A nanobody against an Ottowia peptidoglycan-binding domain

The starting design was a nanobody modelled against a partly helical, partly looped surface of a peptidoglycan-binding domain-containing protein from Ottowia. All binding effects and structures described here were computed, not measured.

Target: MVTAPLPGRPEPAPVVAPARLTLRDAQTRLNGMGYDAGPADGVVGRRTAAALRAFQRDHGLPDSGRLDEATRQALTAPR

Starting nanobody: DVQLQASGGGSVQAGGSLRLSCVASQNIYNFLGIGWYRQVPGSQRERVALIAPGKIIYAGSVEGRFTISRDNAKNSIYLQMNNLKPEDSAVYYCRAYLNEIYWGQGTQVTVSS

Backbone model:
């Protein structure tokens, strides 16, 4: 609330950018697309890392096995 | 618990067509992935065609020849397979993902030269 607030008036909440795709949500999407990320539990295990690498290779991304921003965008893109 | 029943397999000459069907035991509207895999003996199951939210995914080897579709009212998905080739011979499995992965029984497709 950095704009000079008027006395007695609540400051409006800041506009927050849409939340990034969480790891749990990424695991769910990978599983739905058939990459077998294991349980959608928000924890990076061997199955999740392998699923991320397979997805990344299929989309022409560096196959780091990490949920980076490019990978998040690819997981949410229509294609 | 999701149960899947696949049918429509059979024998056909190369160049022919088959249509596979898969009926789910519950409403498929909320599924996060549903589609078809195939397996040749001695190999892992491979993804053939999958419907996920906002996406339809085909294996490169079947693109343009196979078409996946769904009918929510019948809790069913279909795989129309055209211009079949001997390398399409496999056991075809219906797969669904809701809270975990569910597999149907296989249906054999045999394509002769």
């Amino acid at each position: 609330m950095v704009t000079a607030p008027l006395p007695g008036r609540p400051e409006p909440a800041p506009v927050v950018a849409p939340a990034r795709l969480t790891l749990r949500d990424a695991q769910t999407r990978l599983n739905g697309m058939g990459y077998d990320a294991g349980p959608a539990d928000g924890v990076v295990g061997r199955r999740t890392a392998a699923a991320l690498r397979a997805f990344q290779r299929d989309h022409g991304l560096p196959d780091s096995g990490r949920l980076d921003e490019a990978t998040r965008q690819a997981l949410t893109a229509p294609r | 618990d999701v149960q899947l029943q696949a049918s429509g397999g059979g024998s056909v000459q190369a160049g022919g067509s088959l249509r596979l069907s898969c009926v789910a035991s519950q409403n498929i509207y909320n599924f996060l992935g549903i589609g078809w895999y195939r397996q040749v003996p001695g190999s892992q199951r491979e993804r053939v065609a999958l419907i996920a939210p906002g996406k339809i995914i085909y294996a490169g080897s079947v693109e343009g020849r196979f078409t996946i579709s769904r009918d929510n009212a019948k809790n069913s998905i279909y795989l129309q397979m055209n211009n079949l080739k001997p390398e399409d011979s496999a056991v075809y499995y219906c797969r669904a993902y809701l809270n975990e992965i569910y597999w149907g029984q296989g249906t054999q497709v045999t394509v002769s030269s």

Numbering runs sequentially along each chain, not by an antibody scheme. In the binder's CDR2, Leu50, Lys55 and Ile57 lay against target Met33, and Lys55 hydrogen-bonded to the backbone of target Ala74, Ala77 and Arg79. In CDR3, Tyr97 rested on target Thr28, Asn31 and Gly32 and hydrogen-bonded to Asn31, whose backbone also bonded to binder Arg95. From the framework, Tyr37 bonded to the backbone of target Gly34, while Arg47 bonded to target Tyr35 and the Met33 backbone and formed a salt bridge with target Asp58. Each trial mutated the best binder so far, called the reference.

The first trial put valine in place of Ile28, asparagine in place of Pro53 and phenylalanine in place of Tyr97, and predicted binding was much weaker. The variant had no reliable placement on the target. Of the three original residues only Tyr97 had steady contacts, so its lost hydroxyl was a plausible but unproven cause.

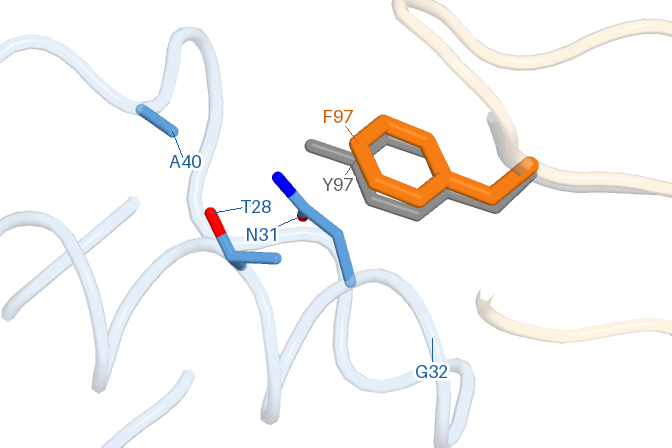
Phenylalanine (new, orange) in place of Tyr97 (old, gray), overlaid on the earlier pose, with target Thr28, Asn31, Gly32 and Ala40 in blue. Each close-up shows one of several predicted models, with close polar atoms joined by dashes; the description keeps to bonds found in a majority of the models.

With phenylalanine in place of Tyr29, methionine in place of Ile34 and leucine in place of Pro53, predicted affinity increased. The first two, in CDR1, made no steady contact before or after. Leu53 reached target Arg29 and Met33, which proline had not, and binder Ala52 also met Met33. Added nonpolar contact may explain the gain, though no mutation was isolated. All three entered the reference.

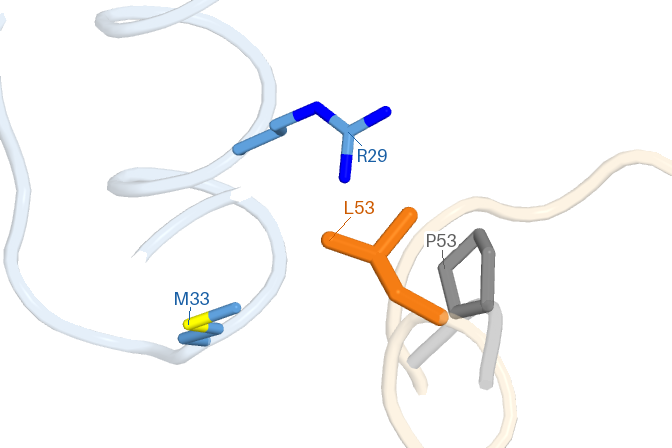
Leucine in place of Pro53, with target Arg29 and Met33.

Threonine in place of Leu50, tried alone, underperformed in silico. It still touched target Met33 and added a hydrogen bond to its backbone, but binder Arg47 lost its own bond there. Exchanging one bond for another may have left too little to offset the smaller nonpolar surface in this setting. Leu50 stayed.

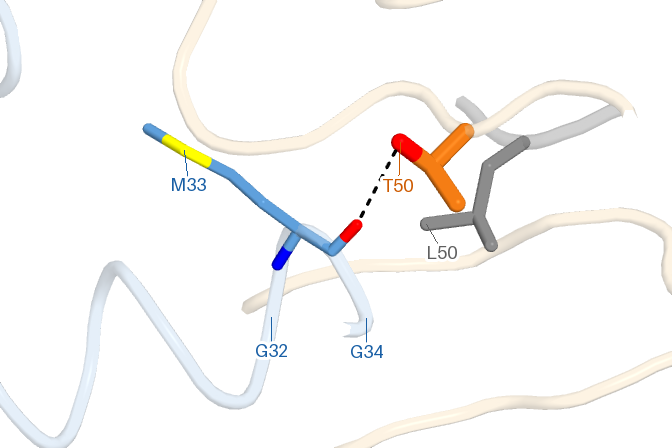
Threonine in place of Leu50, with target Gly32, Met33 and Gly34.

Asparagine in place of Leu32 was predicted to stabilize the complex. The CDR1 leucine had only grazed target Thr28 and Gly32, whereas asparagine settled against Thr28, perhaps a better neighbour for a polar side chain. Binder Ala52 gained contact with target Gly32 and binder Lys55 with target Leu75, although binder Tyr37 lost its backbone bond. Asn32 was kept.

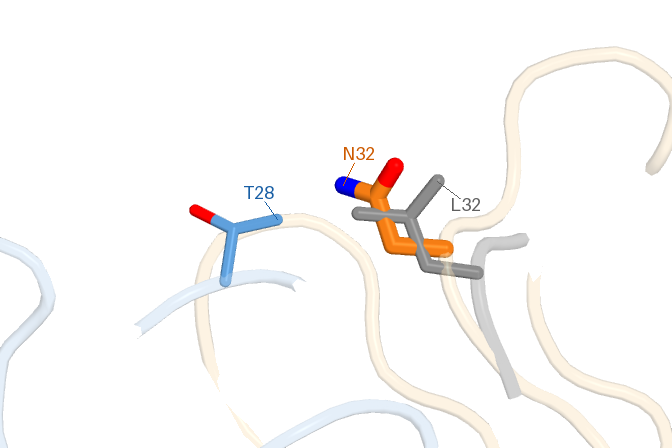
Asparagine in place of Leu32, with target Thr28.

Next came threonine in place of Leu50, methionine in place of Ile57 and valine in place of Ile101, which together outperformed the reference in silico. Thr50 remained against target Met33, and CDR3 position 101 had no steady contact either way. Isoleucine at 57 had touched only target Met33, but the longer, flexible methionine also reached Tyr35 and His59. Binder Lys55 exchanged target Leu75 for Phe55 and bonded to His59, and binder Ile56 formed a backbone-to-backbone hydrogen bond with target Pro78. Since threonine alone had been unfavorable, methionine seemed the likeliest contributor. All three were carried forward.

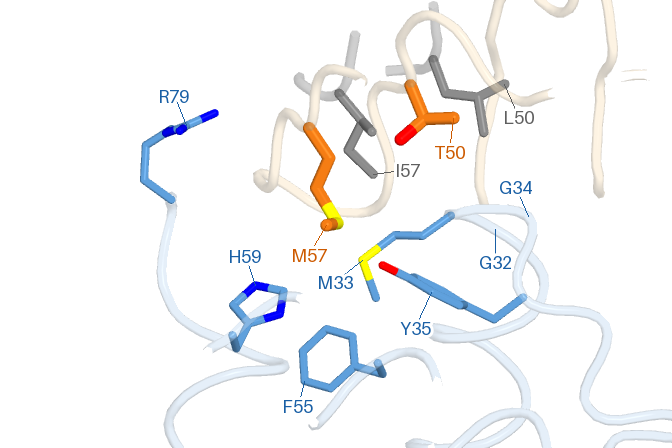
Methionine in place of Ile57 and threonine in place of Leu50, with target Gly32 to Tyr35, Phe55, His59 and Arg79.

For histidine in place of Asn32, tyrosine in place of Thr50 and histidine in place of Tyr97, the predicted effect was strongly negative. No dependable pose emerged. The contacts with target Thr28, Met33 and Asn31 had all been altered at once, so the cause could not be assigned.

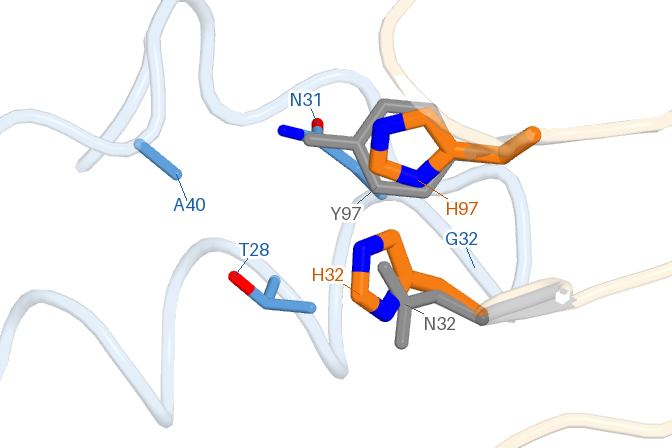
Histidines in place of Tyr97 and Asn32, overlaid on the earlier pose, with target Thr28, Asn31, Gly32 and Ala40.

Asparagine in place of Leu53, isoleucine in place of Met57 and phenylalanine in place of Tyr97 sharply decreased predicted affinity. Phenylalanine preserved the ring's packing but could not hydrogen-bond to target Asn31. Asn53 only brushed target Arg29, Ile57 missed target His59, and the bonds from binder Lys55 to His59 and binder Ile56 to target Pro78 disappeared. Several losses probably added up.

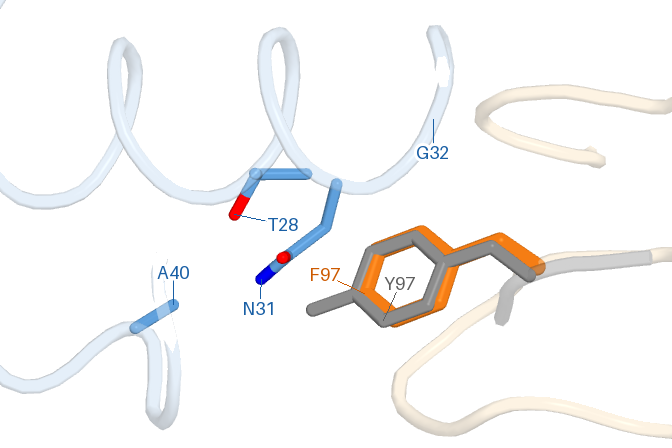
Phenylalanine in place of Tyr97, with target Thr28, Asn31, Gly32 and Ala40.

A variant with histidine in place of Thr50, leucine in place of Ile56 and tryptophan in place of Tyr97 underperformed badly in silico. Its position on the target was uncertain. Bulkier rings may have fitted poorly at target Met33 or Asn31, but no contacts were available to confirm this.

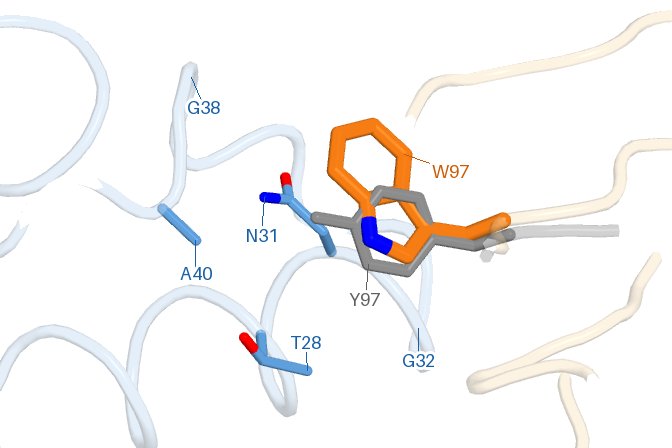
Tryptophan in place of Tyr97, with target Thr28, Asn31, Gly32, Gly38 and Ala40.

Alanine in place of Gly33, proline in place of Gly54 and glycine in place of Tyr97 were predicted to destabilize the complex greatly. Again no pose could be trusted. The mutations removed the ring lying over target Asn31 and restricted the backbone at two loop positions that had skimmed target Gly32 and Pro78; either could have mattered.

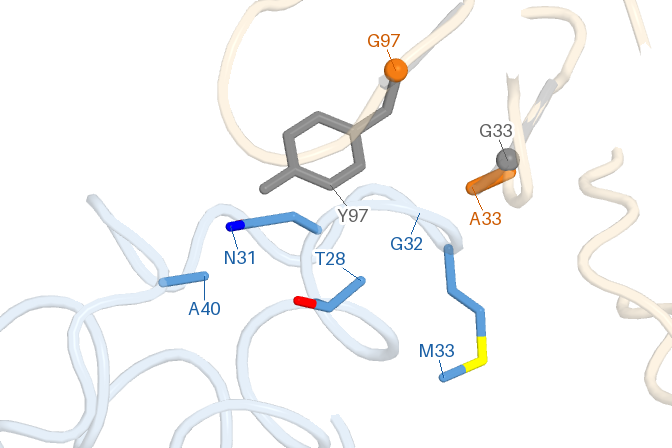
Glycine in place of Tyr97 and alanine in place of Gly33, overlaid on the earlier pose, with target Thr28, Asn31, Gly32, Met33 and Ala40.

With alanine in place of Gly54, arginine in place of Tyr58 and phenylalanine in place of Tyr97, predicted binding was far weaker. The model found no convincing arrangement. Binder Gly54 and Tyr58 had made little or no contact, so suspicion again fell on the missing hydroxyl, although Tyr97 was never mutated alone.

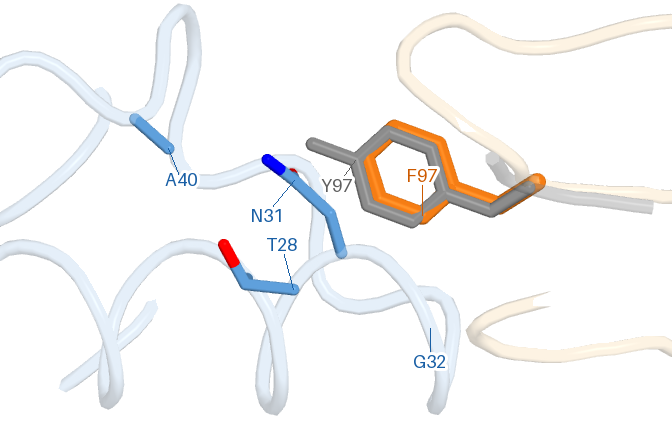
Phenylalanine in place of Tyr97, with target Thr28, Asn31, Gly32 and Ala40.

Leucine in place of Met34, isoleucine in place of Met57 and glutamine in place of Arg95 had a large negative predicted effect. The binding mode was left unresolved. The shorter, uncharged glutamine may have lost arginine's bond to the target Asn31 backbone, but its share could not be separated.

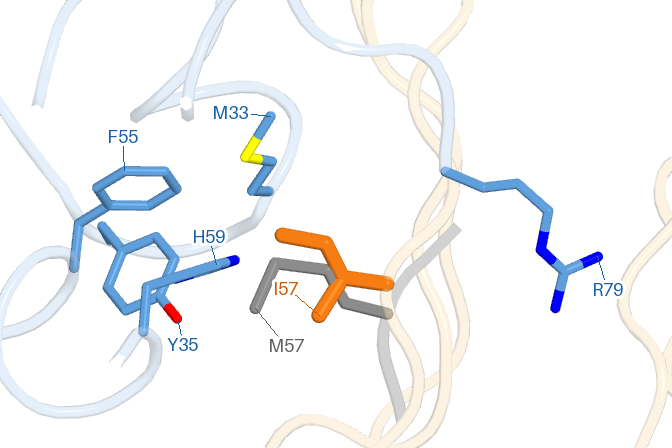
Isoleucine in place of Met57, with target Met33, Tyr35, Phe55, His59 and Arg79.

Predicted affinity decreased with isoleucine in place of Met57 as the only mutation. Isoleucine held target Met33 but gave up Tyr35 and His59, and binder Lys55 lost its bond to His59. This supported methionine's reach as a source of the earlier gain, and suggested that other mutations had deepened the larger losses involving Ile57.

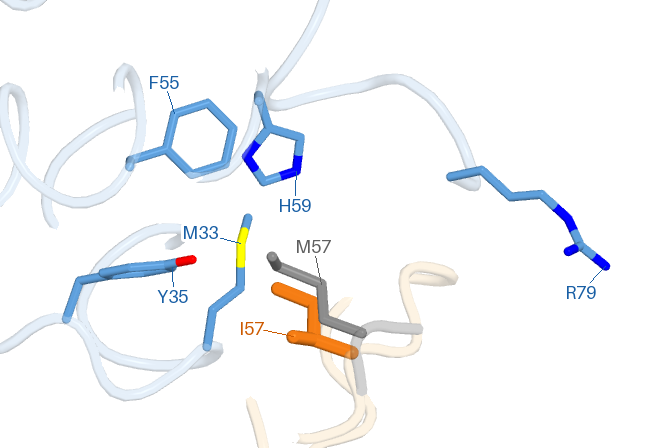
Isoleucine in place of Met57, with target Met33, Tyr35, Phe55, His59 and Arg79.

Tryptophan in place of Met57 underperformed in silico. Despite its size, it left target Met33 and His59 and made only glancing contact with Tyr35 and Asp58. Binder Lys55 lost target Phe55 and its His59 bond, and binder Ile56 lost target Pro78. The site apparently suited a slender, flexible chain better than a branched or rigid one.

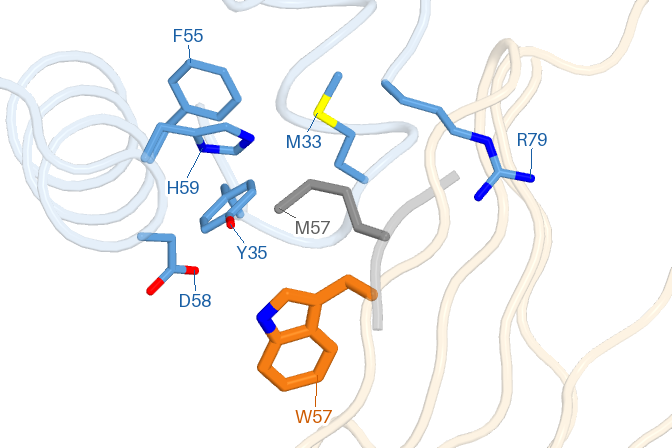
Tryptophan in place of Met57, with target Met33, Tyr35, Phe55, Asp58, His59 and Arg79.

Arginine in place of Lys55 made predicted binding much weaker. It retained bonds to target His59, Ala74 and Ala77, but lost the bond to the Arg79 backbone and the packing against Phe55 and His59, and brought its positive charge near that of Arg79. Binder Ile56 also released target Pro78. Lysine's compact ammonium group probably fitted this cluster of acceptors better than a broad guanidinium.

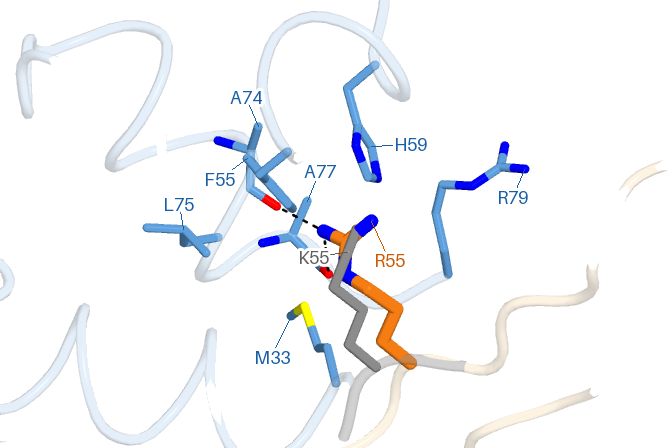
Arginine in place of Lys55, with target Met33, Phe55, His59, Ala74, Leu75, Ala77 and Arg79.

Glycine in place of Met34 was predicted to destabilize the complex severely. Methionine had scarcely touched target Gly32, so direct contact does not explain the size of the loss. Binder Lys55 lost its bonds to target His59 and Arg79, suggesting that a side chain at 34 supported the binding loops from within.

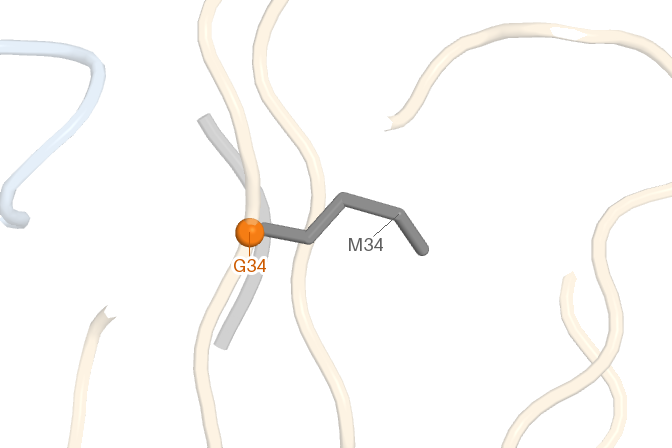
Glycine in place of Met34, with no target residue near enough to be drawn.

For isoleucine in place of Thr50, threonine in place of Lys55 and glutamate in place of Ile56, the predicted effect was negative. Ile50 still met target Met33, but the short Thr55 merely rested on target Pro78, with none of lysine's hydrogen bonds. Glu56 made no steady contact, and binder Met57 left target His59. Why this cost less than arginine alone was not evident from the contacts.

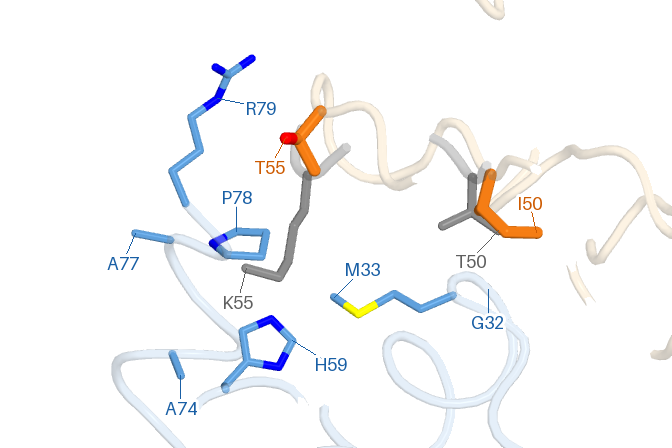
Threonine in place of Lys55 and isoleucine in place of Thr50, with target Gly32, Met33, His59, Ala74 and Ala77 to Arg79.

Leucine in place of Ala52, glutamate in place of Gly54 and valine in place of Ile56 decreased predicted affinity. Leu52 kept target Met33 but traded Gly32 for Arg29, which binder Leu53 lost. Glu54 only skimmed target Pro78 and Arg79, forming no salt bridge, and Val56 lacked the backbone bond to Pro78. The added bulk may have shifted CDR2.

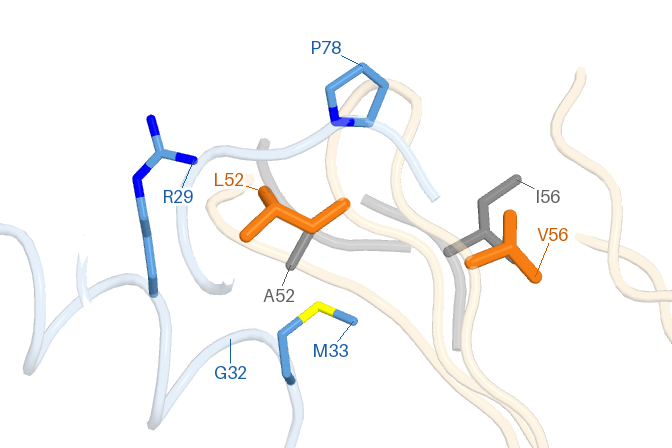
Leucine in place of Ala52 and valine in place of Ile56, with target Arg29, Gly32, Met33 and Pro78.

The best design was the reference established in the fifth trial, carrying Phe29, Asn32, Met34, Thr50, Leu53, Met57 and Val101. Its predicted binding was far stronger than that of the starting nanobody, and its interface was modelled with confidence.

Final nanobody: DVQLQASGGGSVQAGGSLRLSCVASQNIFNFNGMGWYRQVPGSQRERVATIALGKIMYAGSVEGRFTISRDNAKNSIYLQMNNLKPEDSAVYYCRAYLNEVYWGQGTQVTVSS

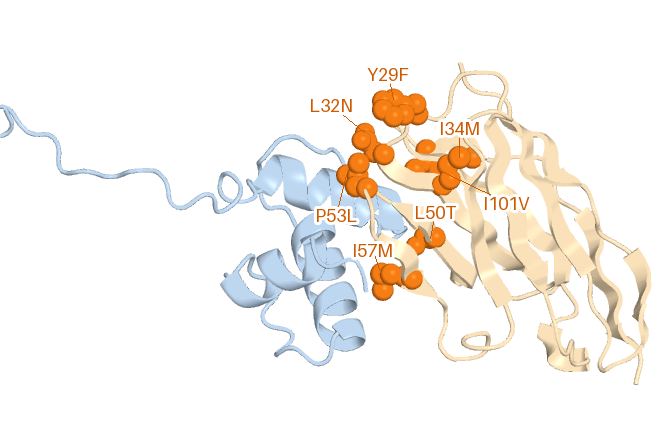
The final complex, with the target pale blue, the binder pale orange and side chains that differ from the start as orange spheres.

On this target, the predictions favor surrounding Met33 with binder CDR2: a small Ala52, a nonpolar Leu53 extending to target Arg29, and a flexible Met57 reaching target Tyr35 and His59. Binder Thr50 was accepted only alongside other mutations. They favor lysine at binder 55 for target His59 and the backbone of Ala74, Ala77 and Arg79, with binder Ile56 paired to target Pro78, and asparagine over leucine at binder 32, beside target Thr28. Binder Tyr97 and Arg95 at target Asn31 appear worth keeping, though they were changed only in combinations, as does the untested salt bridge from binder Arg47 to target Asp58. In the binder, the predictions argue against arginine at 55, isoleucine or tryptophan at 57, and glycine at 34.